# Fitting a nanobody to a MazG-like domain

A protein surface that sets greasy side chains beside charged ones poses two problems at once: a binder must cover the nonpolar patch closely, yet leave no charged or polar group buried without a partner. The target here, a bacterial NTP pyrophosphohydrolase MazG-like domain-containing protein, offered such a surface, with aromatic and aliphatic residues next to a run of helical glutamates. All structures were computer models, and the effects on binding were predicted from those models rather than measured.

Target sequence: MELKELQTRVDSWIKEYGVRYFNELTNMAILTEEVGELARVMARKYGEQSFKAGEKENLADEMADVLWVLTCLANQTGVDLTEAMESNFAKKTNRDRKRHKNNPKIQEH

Starting nanobody (VHH): QVQLQESGGGLVQAGGSLRLSCAASERDRRIKAMGWFRQAPGREREFLAQIAIRSGITYYAESVKDRTTISRDNAKNTVYLEMNNLNADDTGIYFCAASGTPYGRVAEAWAYWGQGTQVTVSS

Co-folded model of the target and the binder:
């Protein structure tokens, strides 16, 4: 599934089943909650004890819940996740270093 | 599998209040929200209120938000619906529901349902 398709499917689901998005601050609070649940699953899986096969399925679901809420926030704020990720990759690679070196307003420190 | 049991329905006088309870048979961490719907004769189930299980974040249908409160007792796995200033239009079957997401407002987005409890408002 491409990020553009993910954003479209989440938006369609909210409009069909949710009636409307929660406001941005409420969704930010929900995102924090879902990250907390993911952290709990991670701590159990990698902290003290081995996990059964059911624990593996719970991890994937918690990751999906985090991604769902982040995608809602992207849709609500007009962020294109594909463009955001492409720009972020460029920042993390030599392409950003090369552009910064050639830009007189941005000094390499 | 979690089961939901409503209580507190019955006959209420106009202008009065209702207080409903919904007990969940077990704690299930996949449940992210619990909420309440109602159904008047000949109509579809109407969303009333929901509460996110861990954070306590609440959301109310616009039509009832000024007179409705949803709350939860985590120790008892129980949610409550309190609605004031009742009128004849509040008559119907009140359903408790649970969901793996706090985003659903239509009945199709809710996975678990109680049997419902009748509330009748008399004048």
């Amino acid at each position: 599934m491409e990020l553009k398709e993910l954003q479209t499917r989440v938006d369609s689901w909210i409009k069909e089943y949710g009636v409307r998005y929660f406001n941005e601050l409420t969704n930010m609070a929900i995102l924090t909650e879902e990250v907390g649940e993911l952290a709990r699953v991670m701590a159990r899986k990698y902290g003290e004890q081995s996990f059964k096969a059911g624990e593996k399925e719970n991890l994937a679901d918690e990751m999906a819940d985090v991604l769902w809420v982040l995608t809602c926030l992207a849709n609500q704020t007009g962020v294109d996740l594909t463009e955001a990720m492409e720009s972020n990759f460029a920042k993390k690679t030599n392409r950003d270093r090369k552009r910064h070196k050639n830009n007189p307003k941005i000094q390499e420190h | 599998q979690v089961q939901l049991q409503e209580s507190g329905g019955g006959l209420v006088q106009a202008g009065g209040s209702l207080r409903l309870s919904c007990a969940a048979s077990e704690r299930d961490r996949r449940i992210k929200a619990m909420g309440w719907f109602r159904q008047a004769p000949g109509r579809e189930r109407e969303f009333l209120a929901q509460i996110a299980i861990r954070s306590g974040i609440t959301y109310y249908a616009e039509s009832v938000k000024d007179r409705t409160t949803i709350s939860r007792d985590n120790a008892k796995n129980t949610v409550y619906l309190e609605m004031n200033n009742l009128n004849a239009d509040d008559t119907g079957i009140y359903f408790c529901a649970a969901s793996g997401t706090p985003y659903g407002r239509v009945a199709e987005a809710w996975a678990y349902w109680g049997q419902g409890t009748q509330v009748t408002v008399s004048s």

Residues are numbered sequentially along each chain, not by an antibody scheme. In the starting model, the binder's CDR3 lay against the target's W13, Y17, F22 and their neighbors, while basic residues of CDR1 and CDR2 met the glutamates. Each mutant was made from the running best and compared with it. Replacements always refer to the binder.

## G104L and R105K

Both replacements lay in CDR3. G104 only grazed the target's W13, Y17 and G18. R105 shared a main-chain hydrogen bond with the target's Y17, hydrogen-bonded to the backbone of G18 and R20, and rested against G18, V19 and F22.

The change seemed to hurt predicted binding, and the starting design was kept. The mutant could not be placed reliably on the target. Lysine keeps the charge of arginine but lacks its branched array of hydrogen-bond donors, and leucine needs room that glycine does not. Either could have been responsible.

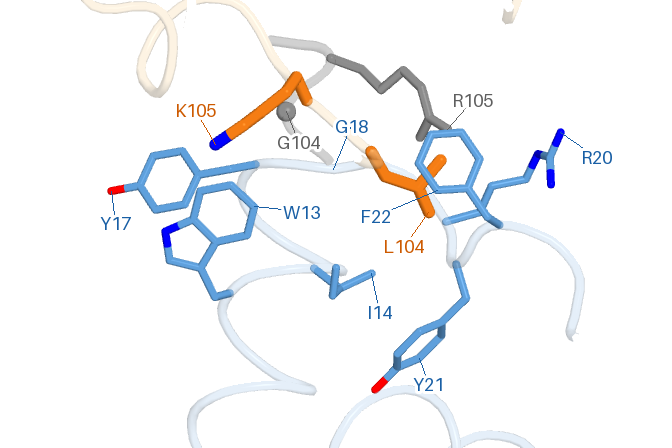
R105K and G104L laid onto the earlier pose near target W13, Y17, G18 and F22, with old side chains gray, new ones orange and target residues blue. The close-ups each come from a single predicted structure, whose polar contacts are dashed; some don't hold up in repeat predictions, and the text doesn't count them.

## Y103W and V106L

In CDR3, Y103 sat in a pocket formed by the target's W13, I14, F22, N27, I30, W68, V69 and C72, hydrogen-bonding to N27. V106 lay against the target's Y17 and bonded to its main chain.

In this mutant, predicted recognition of the target was poorer, and it was set aside. No dependable binding arrangement emerged. Both replacements added bulk where the fit was already close, so crowding was a plausible cause.

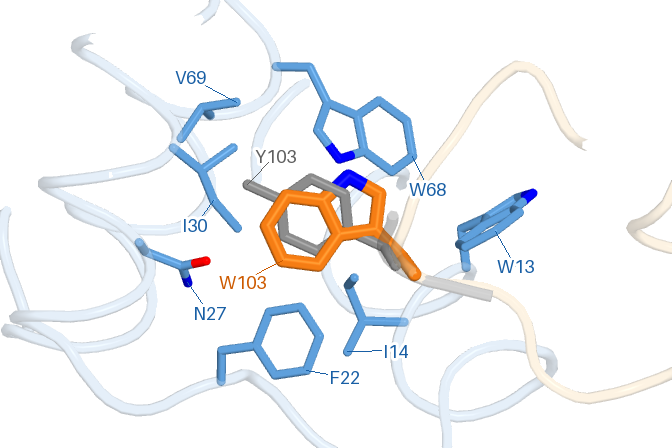
Y103W among target W13, I14, F22, N27, I30 and W68.

## S55L and A109L

S55 in CDR2 made a backbone hydrogen bond with the target's E33, and A109 in CDR3 touched the target's W13 and Y17.

With both leucines in place, binding was predicted to be roughly maintained, and the starting design remained the running best. L55 met the target's A29 and I30, while L109 had the same partners as alanine. Binder Y59 and Y103 gained contacts with target V19, but binder K32 lost its salt bridges to target E62 and D65, and R54 no longer packed against E37. Gains and losses may have canceled.

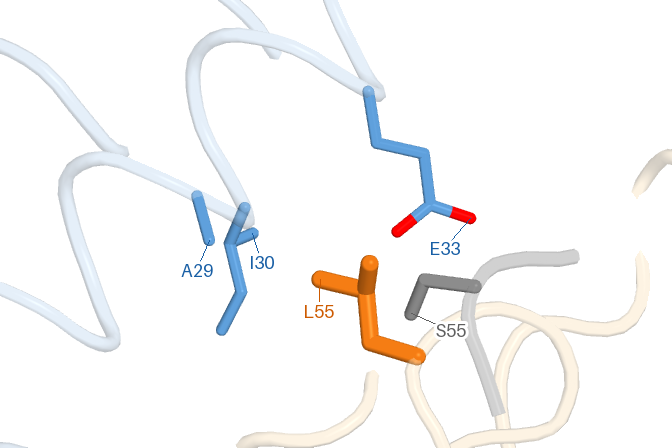
S55L beside target A29, I30 and E33.

## G104K and R105S

This pair again replaced G104, which skimmed the target's W13, Y17 and G18, and R105, which was hydrogen-bonded along the target's backbone.

Once these replacements were in the sequence, expected affinity was lower, and they were dropped. The model gave no trustworthy complex. Moving the positive charge one position along evidently did not substitute for the original pair, perhaps because serine had too little reach or because the loop needed glycine's flexibility.

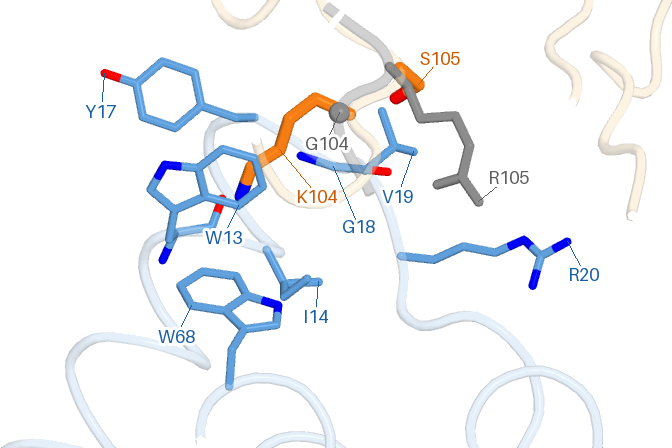
R105S and G104K laid onto the earlier pose near target W13, Y17, G18, V19 and R20.

## Y103H

This single replacement changed the tyrosine that filled the target's largely nonpolar pocket and hydrogen-bonded to N27.

The mutant looked like a better binder in the prediction and became the running best. H103 kept the bond to target N27 and lay against I14 and F22, giving up the tyrosine's other contacts. Thus a less extensive set of contacts accompanied a gain. A smaller ring that could still hydrogen-bond may have sat more comfortably beside the pocket's polar group.

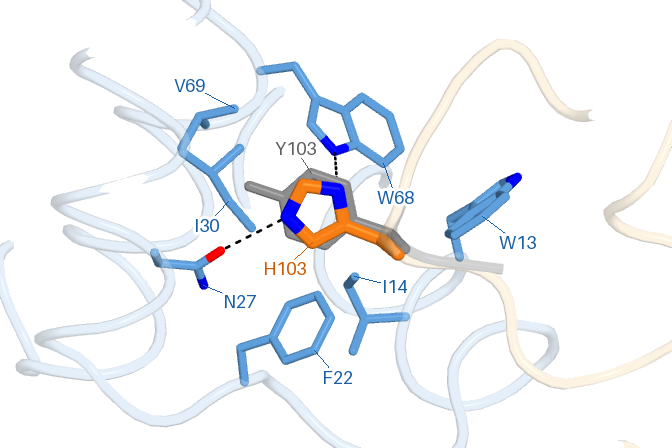
Y103H among target I14, F22, N27, I30 and W68.

## R30Y and S55Y

R30 in CDR1 had no lasting contact with the target, whereas S55 hydrogen-bonded to the target's E33.

The change seemed to hurt predicted binding badly and was discarded. The mutant had no well-defined placement. A rigid tyrosine may have fitted poorly against the helix bearing E33, and removing the arginine also reduced the positive charge facing an acidic surface.

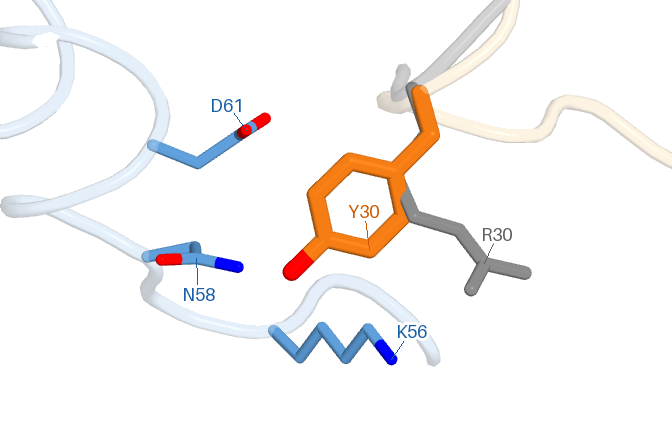
R30Y laid onto the earlier pose near target K56, N58 and D61.

## R30Q and R105F

Alongside R30, which had no steady partner, this mutant replaced R105. In the running best, R105 bonded to the main chain of target Y17 and lay against G18 and F22.

Predicted recognition was much poorer, so neither replacement was kept. No reliable complex was obtained. Phenylalanine can cover a surface but cannot offer side-chain hydrogen bonds to exposed backbone, although the loss of two positive charges could also have mattered.

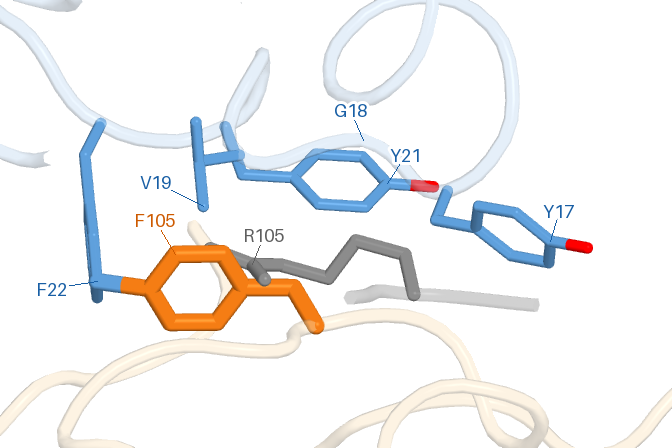
R105F beside target Y17, G18, V19 and F22.

## Y59H and R105Y

Y59, at the end of CDR2, hydrogen-bonded to the target's R20 and touched F22. R105 lay along the same target loop, at G18 and F22.

With these replacements applied, binding was predicted to be greatly reduced, and the running best stood. The modeled placement was uncertain. Histidine offered less reach than Y59, and tyrosine lacked the charge and flexibility of R105, so two holds on one loop may have loosened together.

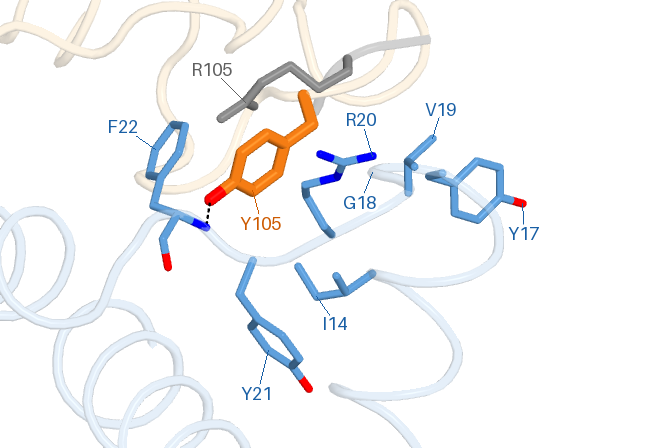
R105Y near target Y17, G18, R20 and F22.

## I57N and R105L

I57 in CDR2 rested on the target's A29, and R105 on the target's G18 and F22.

Once both were replaced, expected affinity was far lower, and the mutant was rejected. It found no convincing position on the target. Asparagine brought a polar amide to a nonpolar contact, while leucine removed polarity beside exposed backbone. Arginine appeared well suited to position 105, but every replacement there had come with a second change.

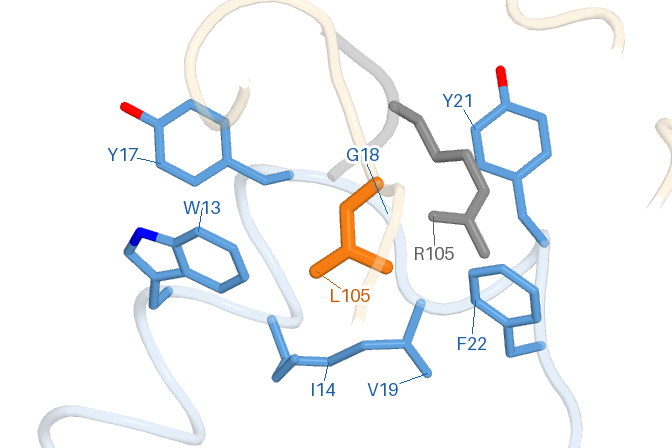
R105L beside target Y17, G18, V19 and F22.

## H103M and A109N

H103 touched the target's I14 and F22 and hydrogen-bonded to N27. A109 lay against the target's W13.

The mutant looked like a much worse binder in the prediction and was not carried forward. Its pose was unresolved. Methionine would have been a poor stand-in for a hydrogen-bonding ring, and asparagine may have been too polar to sit against the tryptophan.

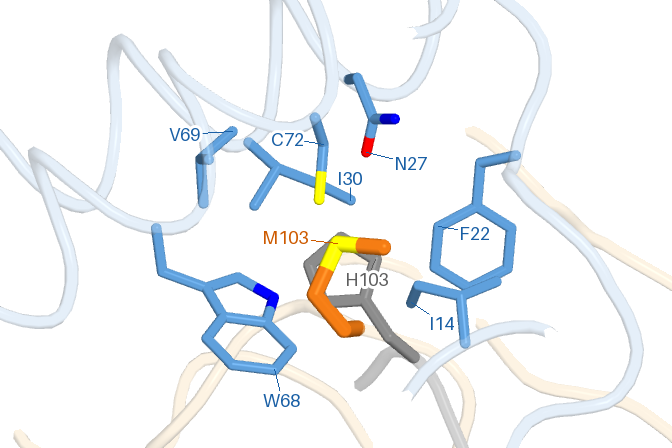
H103M among target I14, F22, N27, I30 and W68.

## R29N and I57G

R29 in CDR1 formed a salt bridge with the target's E37 and touched target R40 and E55, despite sharing the charge of R40. I57 covered the target's A29.

The change seemed to damage predicted binding severely, leaving the running best unchanged. No credible complex was modeled. Any relief of repulsion from R40 was probably outweighed by losing the salt bridge, the isoleucine's packing, or both.

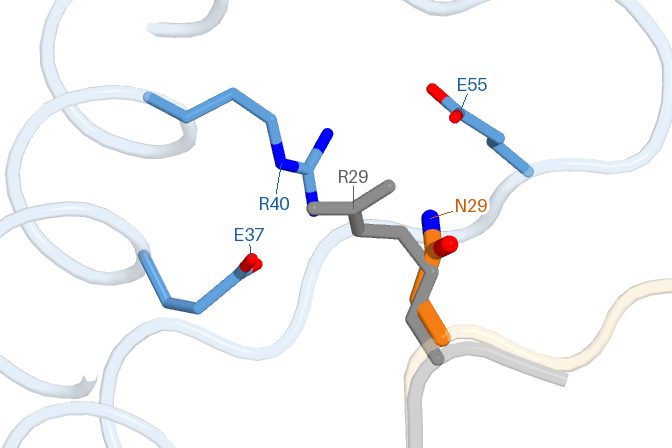
R29N laid onto the earlier pose near target E37, R40 and E55.

## R27H

R27 in CDR1 made no persistent contact with the target.

In the R27H mutant, predicted recognition was much poorer, and the arginine was retained. The binder could no longer be positioned with confidence. Direct contacts did not explain this result; an effect on loop shape or long-range charge attraction was possible.

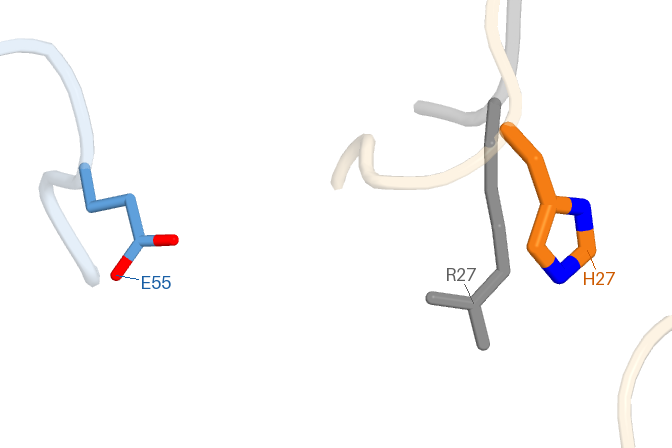
R27H with target E55.

## Y59W and A107P

Y59 hydrogen-bonded to the target's R20 and touched F22, while A107 in CDR3 had no steady partner.

With both replacements applied, predicted binding was enhanced, and this mutant became the running best. W59 gave up the hydrogen bond but spread across target R20, Y21 and F22. Binder I57 also gained contact with target T26, and P102 with F22. P107 still made no lasting contact. The broad indole may have covered the target loop better, and proline may have stiffened CDR3; their contributions could not be separated here.

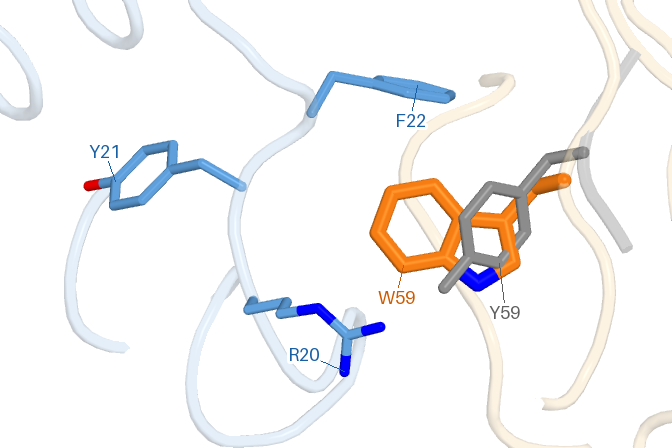
Y59W against target R20, Y21 and F22.

## R29Q and S55H

R29 now lay against the target's like-charged R40, and S55 hydrogen-bonded to the target's E33.

Once these replacements were in the sequence, expected affinity was lower, so they were not retained. Q29 made no steady contact. H55 touched target E33 and bonded to the backbone of A29, but binder R54 lost its backbone hydrogen bond with E33. The ring may have disturbed CDR2, or the arginine may have been useful near the glutamates despite R40.

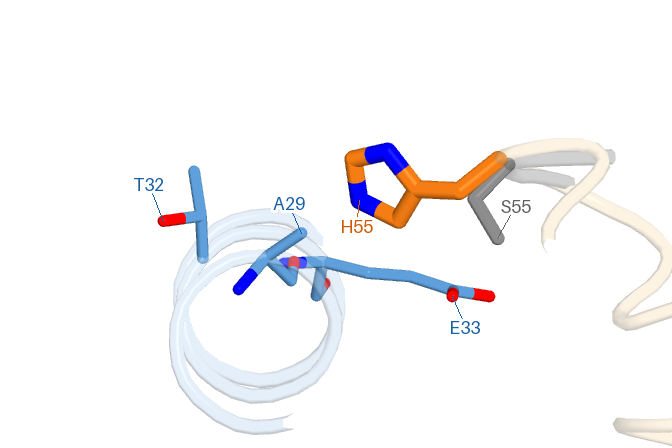
S55H beside target A29, T32 and E33.

## S55M and W110Y

S55 was again hydrogen-bonded to the target's E33, and W110 in CDR3 had no regular target contact.

The mutant looked like a better binder in the prediction and took over as the running best. M55 lay against target A29 and E33, while Y110 remained without a steady partner. Binder R54 exchanged its backbone hydrogen bond with E33 for a salt bridge, and I57 reached target F22. A flexible, unbranched side chain may have followed the helix surface better than leucine or the rings tried earlier, though W110Y could have contributed indirectly.

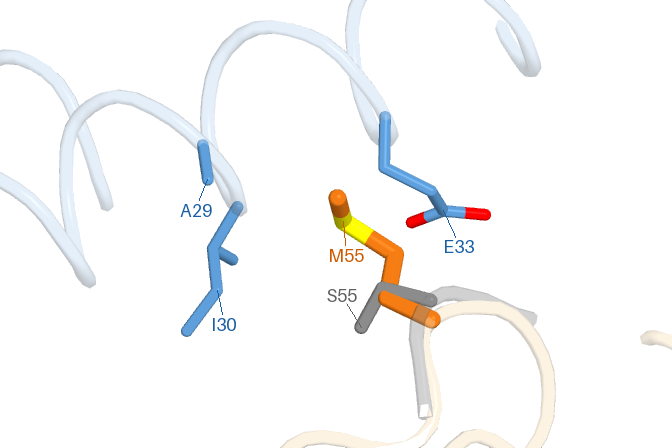
S55M beside target A29, I30 and E33.

## W59Y and V106T

W59 covered the target's R20, Y21 and F22, and V106 rested against the target's Y17.

The change seemed to hurt predicted binding, and the running best was kept. Y59 regained its hydrogen bond to target R20 but lost Y21. T106 still touched target Y17 and made a main-chain bond to it, while binder H103 lost contact with target I30 and W68. The result was consistent with broad packing at 59 being worth more than a hydrogen bond, although threonine's polarity was another possible cause.

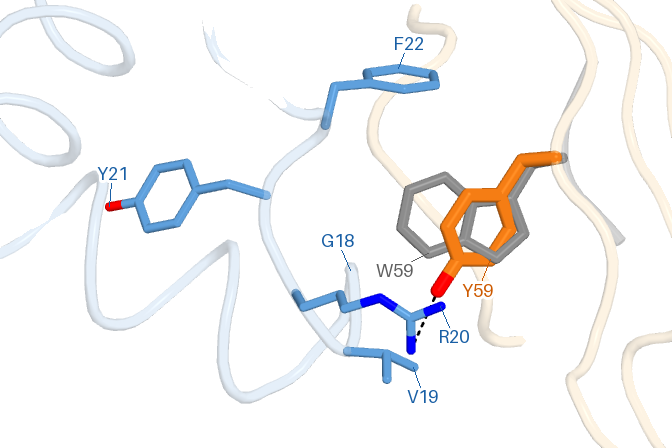
W59Y near target V19, R20, Y21 and F22.

## H103V and E108D

In the running best, H103 touched the target's W13, F22, I30 and W68. E108 in CDR3 lay against the target's Y17.

In this mutant, predicted recognition was far poorer, and it was discarded. The complex could not be modeled reliably. Valine was probably too short for the pocket and offered no side-chain hydrogen bond, while aspartate had less hydrocarbon chain to lay against the tyrosine.

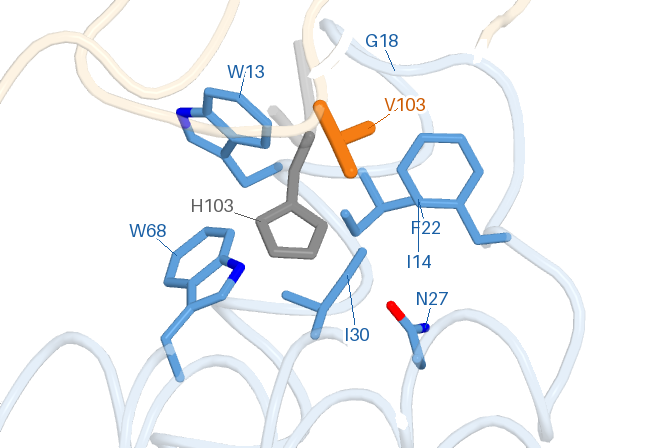
H103V among target W13, F22, N27, I30 and W68.

## A52L and G100Y

Neither A52 in CDR2 nor G100 in CDR3 made steady contact with the target.

With both replacements applied, predicted binding was enhanced, and the mutant became the running best. L52 reached target F22 and I30, whereas Y100 found no lasting partner. Binder H103 gained a hydrogen bond to target W68. Binder I57 and H103 lost contact with I30, and P102 with F22, suggesting that leucine had taken over this nonpolar patch. An effect of Y100 on loop shape could not be excluded.

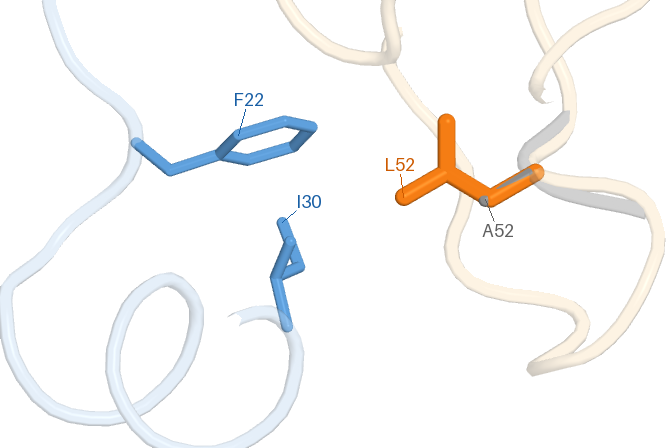
A52L against target F22 and I30.

## What the target wants from a binder

The best design overall carried A52L, S55M, Y59W, G100Y, Y103H, A107P and W110Y. It was predicted to bind far better than the starting nanobody, with a confidently modeled interface.

Final sequence: QVQLQESGGGLVQAGGSLRLSCAASERDRRIKAMGWFRQAPGREREFLAQILIRMGITWYAESVKDRTTISRDNAKNTVYLEMNNLNADDTGIYFCAASYTPHGRVPEAYAYWGQGTQVTVSS

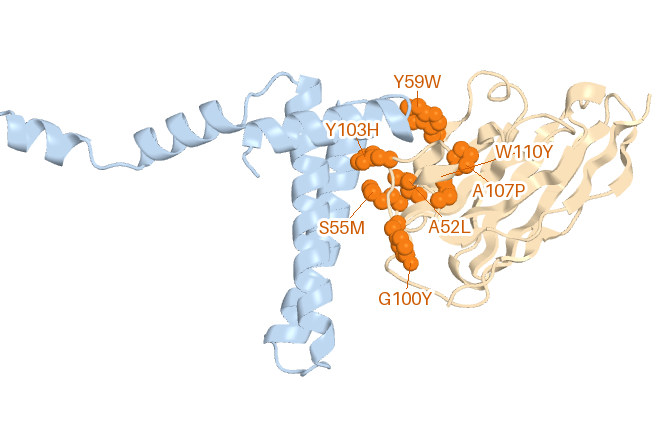
The final complex, with the target pale blue, the binder pale orange and side chains that differ from the start as orange spheres.

The predictions favored a compact, hydrogen-bonding ring at binder position 103, where histidine touched target I14 and F22 and bonded to N27 and W68. This was the only gain traced to a single replacement. Nearby, they favored keeping G104 and R105, with R105 and V106 bonded along the target's backbone, V106 and E108 against target Y17, and T101 and A109 against W13.

In CDR2, the models favored nonpolar coverage: leucine at 52 over target F22 and I30, methionine at 55 along A29 and E33, isoleucine at 57 against F22 and T26, and tryptophan at 59 across R20, Y21 and F22. Charge pairing completed the interface. Binder R29 met target E37, K32 met E34 and D65, and R54 met E33 and E37, while the binder's own framework E62 paired with target R20.

The predictions argued against replacing R105, putting tryptophan or an aliphatic residue at 103, placing a ring at 55, trading isoleucine at 57 for asparagine or glycine, and removing CDR1 arginines. Most of these cautions rested on paired replacements and so remain inferences. R27H stood alone, and showed that a residue with no steady target contact could still matter greatly to predicted binding.